The target is a DUF3889 domain-containing protein from Peribacillus loiseleuriae.

Target sequence: MLSGECFATKKTQEKYPNARIIDYLHIGRISGPQSSIEKFKLRLRDNRREFGVFINSEYNNETERVIKISYKETPN

Starting antibody Fv: VH: QVQLQQSGPELVKPGVSVKISCKASGYSLGGREWYWVKQRPGQGLEWIGWISTFFGLTKYNEKFKGKATLTADTSSSTASMQLSSLTSEDSAVYFCARSRSSDMVYWGQGTSVTVSS VL: DIVLTQSPASLAVSLGQRATISCRASESLTILGFDQLNWYQQKPGQPPKLLIYRASRLQSGIPARFSGSGSRTDFTLTINPVEADDVATYYCQQTLSSRITFGSGTKLEIK

Co-folded model of the target and the binder:
């Protein structure tokens, strides 16, 4: 749980190196039999704009290794 | 297990300032935010503000801007709240709390502040 | 700010009976199918204690006689059966906005 959150934050900072994270919400988790998806929303600010990013972090239930991270920007 | 230990009770005169501390100990908290909440005797819970050392951000309830000042020190795992220009309306119990998500909330024991002439 | 209206302000319930506490939000608390509403118990002289998070999830260490339900703007905390240890004030809290707000509280007594 917490390790997945930290990993998602790190990956977001890599994708948006000129932005600062200014807000954070752990939305919830969708649990599957072999993998689970943690859902987050970050609010980012760079020199020109503030925007939100929805993040899905899918991980293997047994190994806890991240399988996939997806990002979707939102104006809010 | 995470524990939040707050500084002891304060009995002060009107017009002075007081600083309340909140120290985290135990397992790594993982939290990024410190919350502060006011509760007057027999009253409900009122959010004062939060501070994030990870993001370097502080947010205040408008009612407490100018009244409360939040600081935090990651090296000592301690957050502090200064209340300025105290009046009888500031007499309350003050709580600190930490949460990164809604399922990980730890609360301090509370600090009683009494303002009397 | 998001306003949370709790009802009733107080209630008295016999031991072994069901207690139901309501919280209504001034706007939907749902994001991507998850409701950002928590329930707390507070006993005199103690800090609040988290019971339920995301409207319906039971916090670790909390007895299963506590449950949460509802979605969007209308939420319910249910205590069934009520035990003597449940005498306390209960608060709802929204976390959708970083500007945290609480309901006004509901005092539960045993009659």
């Amino acid at each position: 749980m917490l390790s997945g959150e930290c990993f998602a934050t790190k990956k977001t900072q890599e994708k948006y190196p000129n932005a600062r994270i200014i807000d954070y919400l752990h939305i919830g988790r969708i649990s599957g039999p072999q993998s689970s998806i943690e859902k987050f929303k970050l609010r980012l600010r760079d020199n020109r704009r503030e925007f939100g990013v929805f993040i899905n972090s899918e991980y293997n239930n047994e190994t806890e290794r991240v399988i996939k991270i997806s990002y979707k920007e939102t104006p809010n | 297990q995470v524990q939040l230990q707050q500084s002891g009770p304060e009995l002060v005169k009107p017009g002075v300032s007081v600083k309340i501390s909140c120290k985290a100990s135990g397992y790594s908290l993982g939290g990024r935010e410190w919350y502060w909440v006011k509760q007057r005797p027999g009253q409900g819970l009122e959010w004062i503000g939060w501070i994030s050392t990870f993001f370097g951000l502080t947010k205040y309830n408008e009612k407490f801007k100018g009244k409360a000042t939040l600081t935090a020190d990651t090296s000592s795992s301690t957050a502090s709240m200064q209340l300025s220009s105290l009046t009888s309306e500031d007499s309350a119990v003050y709580f600190c709390a930490r949460s990164r998500s809604s399922d990980m909330v730890y609360w301090g024991q509370g600090t009683s502040v009494t303002v009397s002439s | 700010d998001i306003v949370l209206t709790q009802s009733p302000a107080s209630l008295a319930v016999s031991l072994g009976q069901r207690a139901t506490i309501s919280c209504r939000a001034s706007e939907s608390l749902t994001i991507l199918g998850f409701d950002q509403l928590n329930w707390y118990q507070q006993k005199p002289g103690q800090p609040p204690k988290l019971l339920i998070y995301r409207a319906s999830r039971l916090q670790s260490g909390i007895p299963a006689r506590f449950s949460g339900s509802g979605s969007r703007t209308d939420f319910t905390l249910t205590i069934n059966p009520v035990e003597a240890d449940d005498v306390a004030t209960y608060y709802c809290q929204q976390t959708l906005s970083s500007r945290i707000t609480f309901g006004s509280g509901t005092k539960l007594e045993i009659k």

The structures and binding effects described here, however plausible, are computed rather than measured.

The first variant swaps K to N at position 59 of VH, numbering sequentially along each chain. After this swap, the binder is predicted to show a large loss in affinity relative to its parent, the starting design. The lysine only grazes target I22 and D23, but the asparagine holds no lasting contact and the pose shifts. Perhaps a positive charge near that aspartate helps orient the binder.

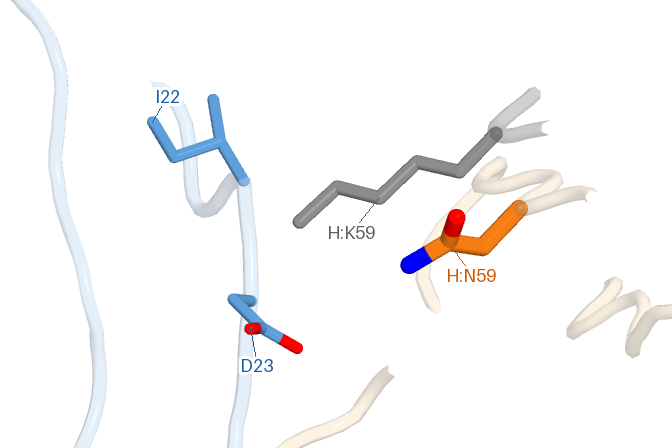
VH K to N at position 59 beside target I22 and D23, with the old side chain gray, the new one orange and target residues blue. These views use one predicted model apiece and draw its polar contacts as dashes; the description keeps to bonds found in a majority of the models.

The short version for E to A at position 33 of VH: likely better binding. Neither side chain at this CDR-H1 site steadily touches the target, so the contacts do not explain the gain. Removing a poorly accommodated charge is one possibility. This variant becomes the parent.

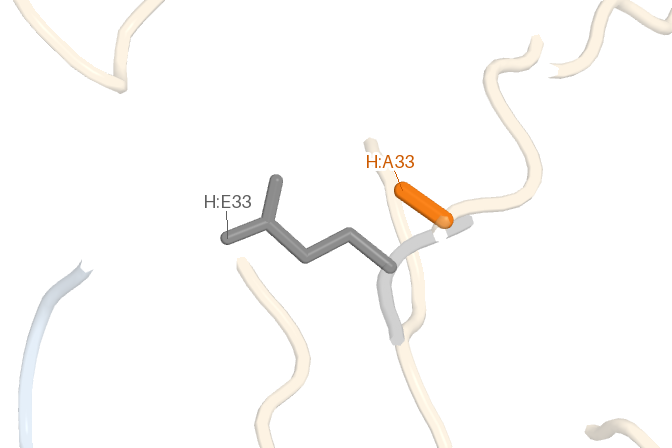
VH E to A at position 33, with no target residue close enough to draw.

The next variant combines R to G at position 32 and S to N at position 52 of VH with L to E at position 32 and T to A at position 95 of VL. If these swaps are made, binding is expected to be better. VL E32 keeps the leucine's packing against target I27 and F54, and adds packing and a salt bridge with target K39. VH G32 gives up the arginine's salt bridge to target E5, while VH N52 and VL A95 only brush the target. Elsewhere, VH K59 trades a hydrogen bond to the target I22 backbone for a salt bridge with target D23. The new charge pairs may help, though no single swap can take the credit. All four are carried forward in the new parent.

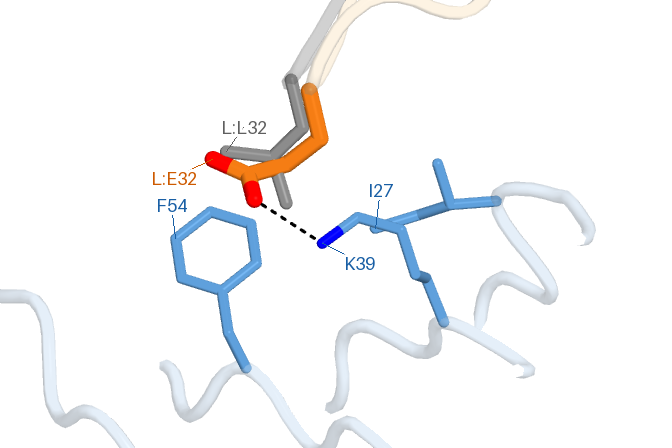
VL L to E at position 32, with target I27, K39 and F54.

After T to I at position 58 and V to A at position 105 of VH, plus Q to L at position 36 and A to S at position 95 of VL, predicted affinity falls below the parent's. VL Q36 hydrogen-bonds to the backbone of target I27, which leucine cannot do, and it rests on target L25 instead. The hydrogen bonds from VL R54 to the target H26 and I27 backbone also go, as does that from VH S101 to target H26. The other swapped residues make little or no contact, so I suspect VL position 36, although it is not isolated here.

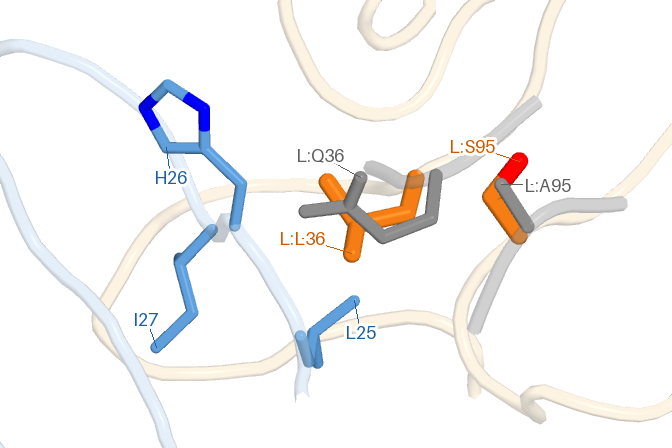
VL Q to L at position 36 and A to S at position 95, with target L25, H26 and I27.

The short version for N to D at position 52 of VH: worse predicted binding. The asparagine lightly touches target E5, whereas the aspartate has no stable contact, and nearby VH F55 exchanges target E5 for T9. The two side chains are nearly the same shape, which points to repulsion between the new carboxylate and target E5.

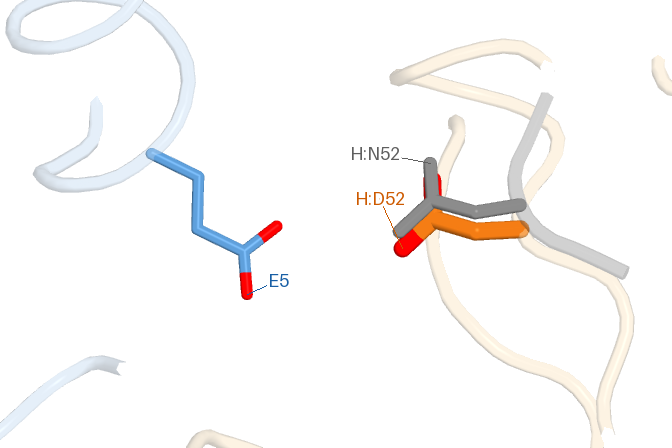
VH N to D at position 52, with target E5.

If we swap F to D at position 55 of VH, binding is expected to be much poorer. This CDR-H2 ring lies against target E5, I21 and Y24, while aspartate merely skims target R20 and I21. VH S101 and VL R54 lose their hydrogen bonds as well. The likely cost is the loss of a broad nonpolar contact, perhaps compounded by placing an acid near target E5.

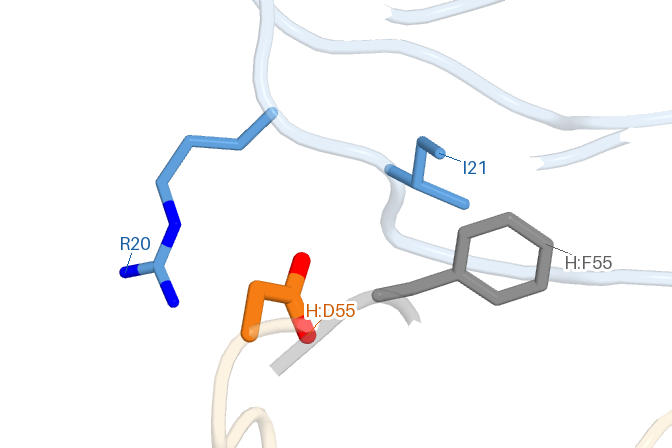
VH F to D at position 55, with target R20 and I21 and the old binder laid onto the new pose.

Next come K to Y at position 59 of VH and, in VL, I to F at position 31, E to V at position 32 and R to Y at position 54. After these swaps, modelled affinity drops far below the parent's. The salt bridges to target D23 and K39 disappear, and the pose shifts. VL Y54 keeps a hydrogen bond to the backbone of target H26 but not I27, and VL F31 adds contact with target K41. Losing the charge pairs is a reasonable explanation, but the four effects cannot be separated.

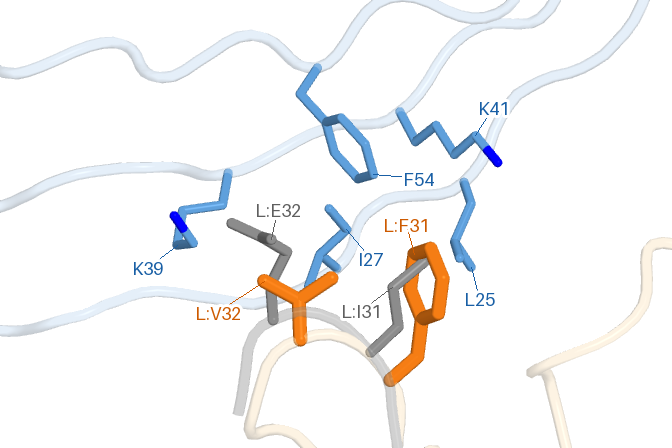
VL I to F at position 31 and E to V at position 32, with target L25, I27, K39, K41 and F54.

In short, Q to F at position 36 of VL is predicted to weaken binding. The ring settles on target L25 and I27 but cannot replace the glutamine's backbone hydrogen bond. VL I31 loses its packing on those same residues, as though displaced, and VH K59 loses its salt bridge. New VH contacts with target E5 and Y24 apparently do not compensate.

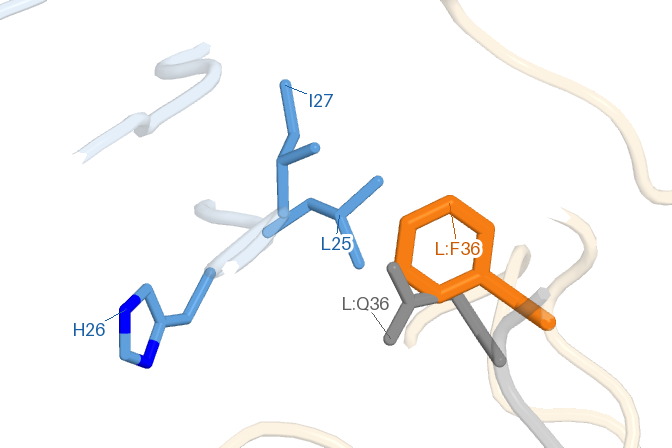
VL Q to F at position 36, with target L25, H26 and I27.

If F to I at position 54 of VH is combined with I to F at position 31, Q to M at position 36 and R to D at position 54 of VL, binding is expected to be poorer. VH I54 still sits on target E5 and C6. VL F31 reaches target K41, while VL E32 stops packing against target K39. VL M36 exchanges a hydrogen bond for nonpolar contact, and VL D54 retains none of the arginine's hold on target H26 through G28. Releasing that backbone plausibly contributes, though the blame may be shared.

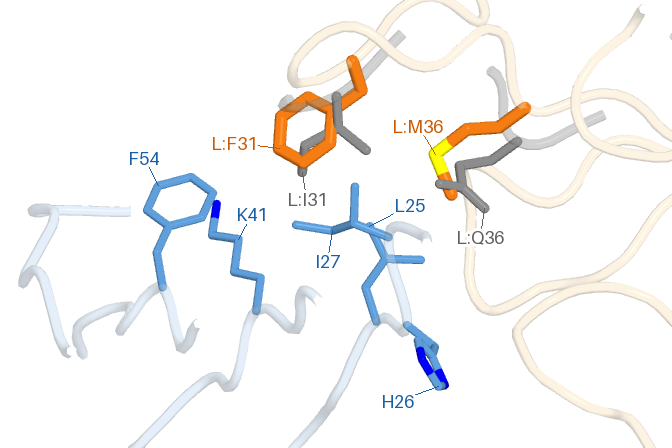
VL I to F at position 31 and Q to M at position 36, with target L25, H26, I27, K41 and F54.

After A to E at position 33 of VH, which restores the starting residue, the binder shows a computed loss in affinity. Alanine grazes target E5, and glutamate grazes target E5 and Y24, while the hydrogen bonds from VH S101 and VL R54 drop out. Alanine is now preferred in two backgrounds, possibly because an acid sits badly near target E5.

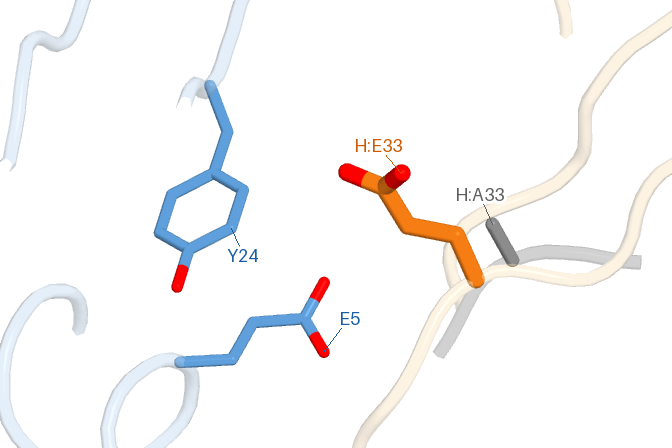
VH A to E at position 33, with target E5 and Y24.

The short version for F to L at position 54 of VH: essentially no change in predicted binding. Leucine covers target E5 and C6 as the ring does. VH N52 gains a hydrogen bond to target E5 as VH F55 loses contact with it. Aromaticity seems dispensable here, but with no clear gain the parent keeps its phenylalanine.

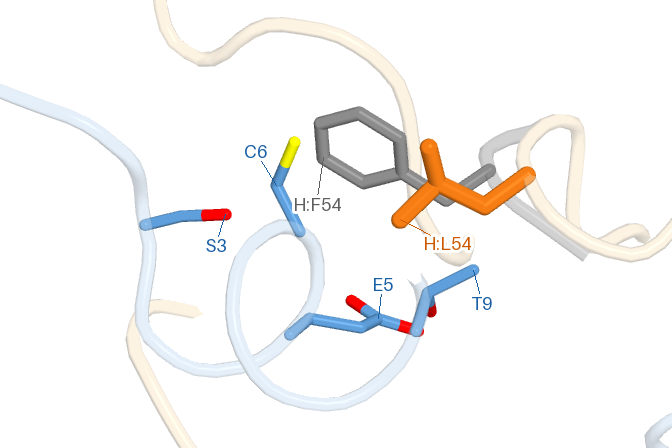
VH F to L at position 54, with target S3, E5, C6 and T9.

If we swap S to T at position 102 of VH, binding is expected to be comparable. Either residue at this CDR-H3 site only just reaches target L25 and H26, so the extra methyl group appears to be tolerated without adding anything. The serine stays.

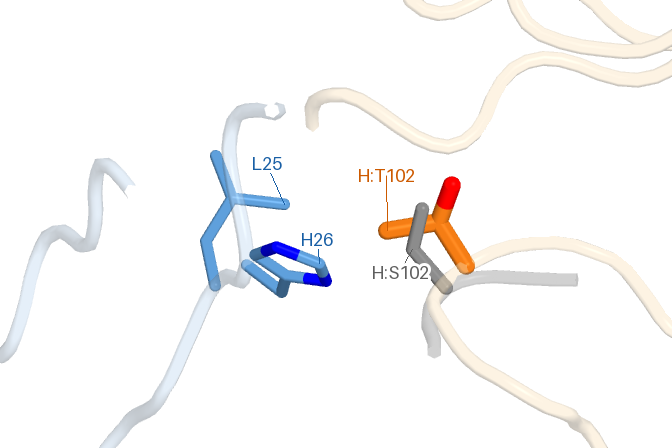
VH S to T at position 102, with target L25 and H26.

After Q to V at position 36 of VL, the binder is predicted to lose affinity. Valine makes no lasting target contact, and the glutamine's bond to the target I27 backbone is lost along with those from VH S101 and VL R54. Leucine, phenylalanine, methionine and valine all lack the amide, and every variant carrying one fares worse, suggesting that this site needs a hydrogen bond more than nonpolar surface.

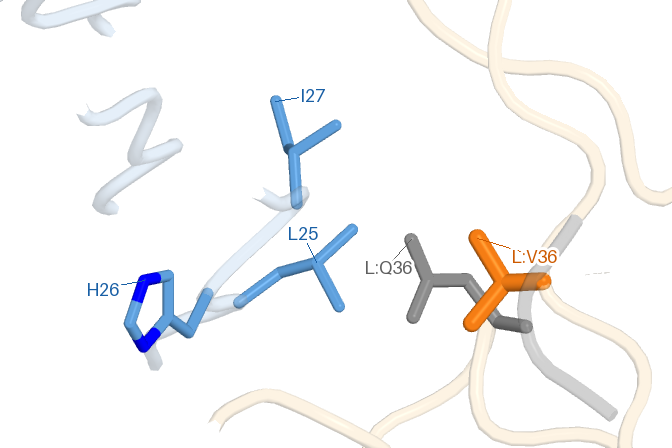
VL Q to V at position 36, with target L25, H26 and I27.

The short version for I to F at position 31 of VL, now on its own: much worse predicted binding. The ring keeps the contacts with target L25, I27 and F54 and adds K41, but neighbouring VL E32 loses its packing and salt bridge with target K39. The extra bulk probably disturbs that pairing. An earlier combination containing this swap suffers less, so its cost seems to depend on context.

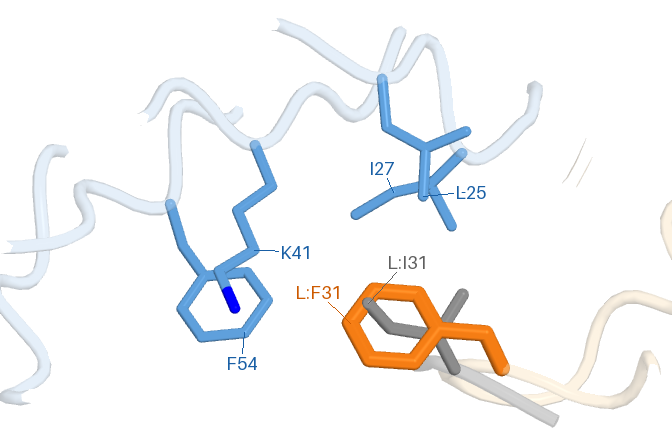
VL I to F at position 31, with target L25, I27, K41 and F54.

Another variant takes F to W at position 55, K to Y at position 59 and S to T at position 102 of VH, with F to S at position 34 of VL. If these are made, binding is expected to be far poorer. VH W55 spreads further, adding target A8, T9 and L42, and VH T102 leans on target L25. However, VH Y59 replaces the salt bridge to target D23 with a hydrogen bond to the target I22 backbone. VL S34 abandons nearly all of the ring's contact along target I27 through I30, and VL R54 loses its backbone bonds. These losses may outweigh the added packing, and the tryptophan's own effect remains unknown.

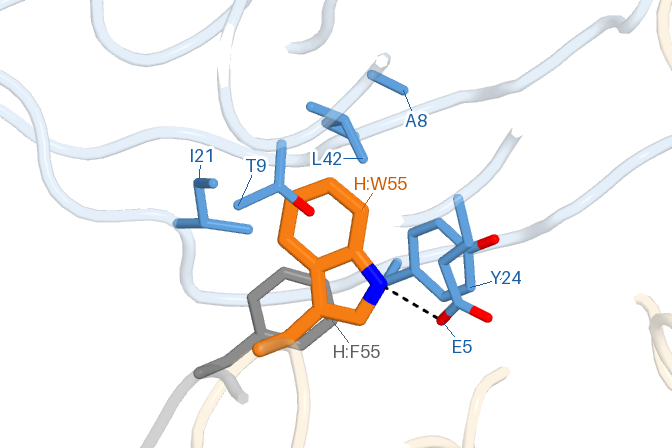
VH F to W at position 55, with target E5, A8, T9, I21, Y24 and L42.

After F to Y at position 34 of VL, modelled affinity is lower than the parent's. Tyrosine stays on target I27 and G28, reaches target K39 and hydrogen-bonds to the target R29 backbone, but no longer lies against target R29 and I30. Accommodating the hydroxyl may pull the ring out of a better position.

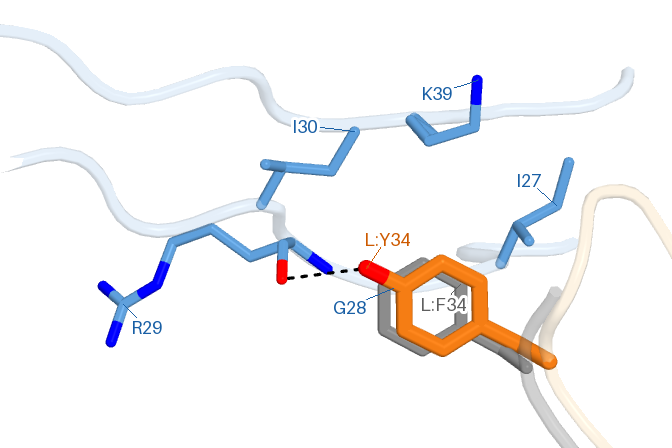
VL F to Y at position 34, with target I27, G28, R29, I30 and K39.

The best design overall is the third variant, predicted to bind far better than the start. In VH it carries R to G at position 32, E to A at position 33 and S to N at position 52. In VL it carries L to E at position 32 and T to A at position 95.

Final design: VH: QVQLQQSGPELVKPGVSVKISCKASGYSLGGGAWYWVKQRPGQGLEWIGWINTFFGLTKYNEKFKGKATLTADTSSSTASMQLSSLTSEDSAVYFCARSRSSDMVYWGQGTSVTVSS VL: DIVLTQSPASLAVSLGQRATISCRASESLTIEGFDQLNWYQQKPGQPPKLLIYRASRLQSGIPARFSGSGSRTDFTLTINPVEADDVATYYCQQALSSRITFGSGTKLEIK

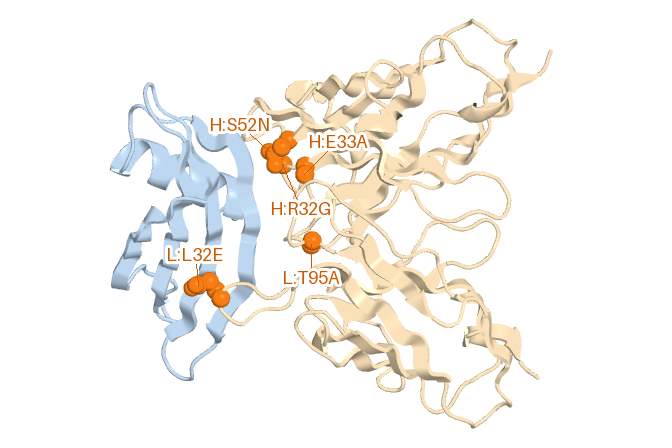
The final complex, with the target pale blue, the binder pale orange and side chains that differ from the start as orange spheres.

The predictions favor a binder that follows the target strand from I21 to I30 with a mix of packing and hydrogen bonds. They favor long polar side chains, VL Q36 and R54, to bond with the target backbone at H26 and I27, supported by VH S101 at target H26 and VL S98 at target D23. They also favor complementary charges, with VH K59 facing target D23 and VL E32 facing target K39.

The preferred packing comes from a moderately sized aliphatic VL I31 on target L25, I27 and F54, a plain phenyl ring at VL F34 along target I27 through I30, and VH F55 on target I21 and Y24, with VH L57 on target I22. VH position 54 accepts phenylalanine or leucine, and VH position 102 serine or threonine. The things to avoid are acids at VH positions 33, 52 and 55 near target E5, nonpolar replacements for VL Q36, and extra bulk at VL positions 31 and 34 that gains a new contact at the expense of existing ones.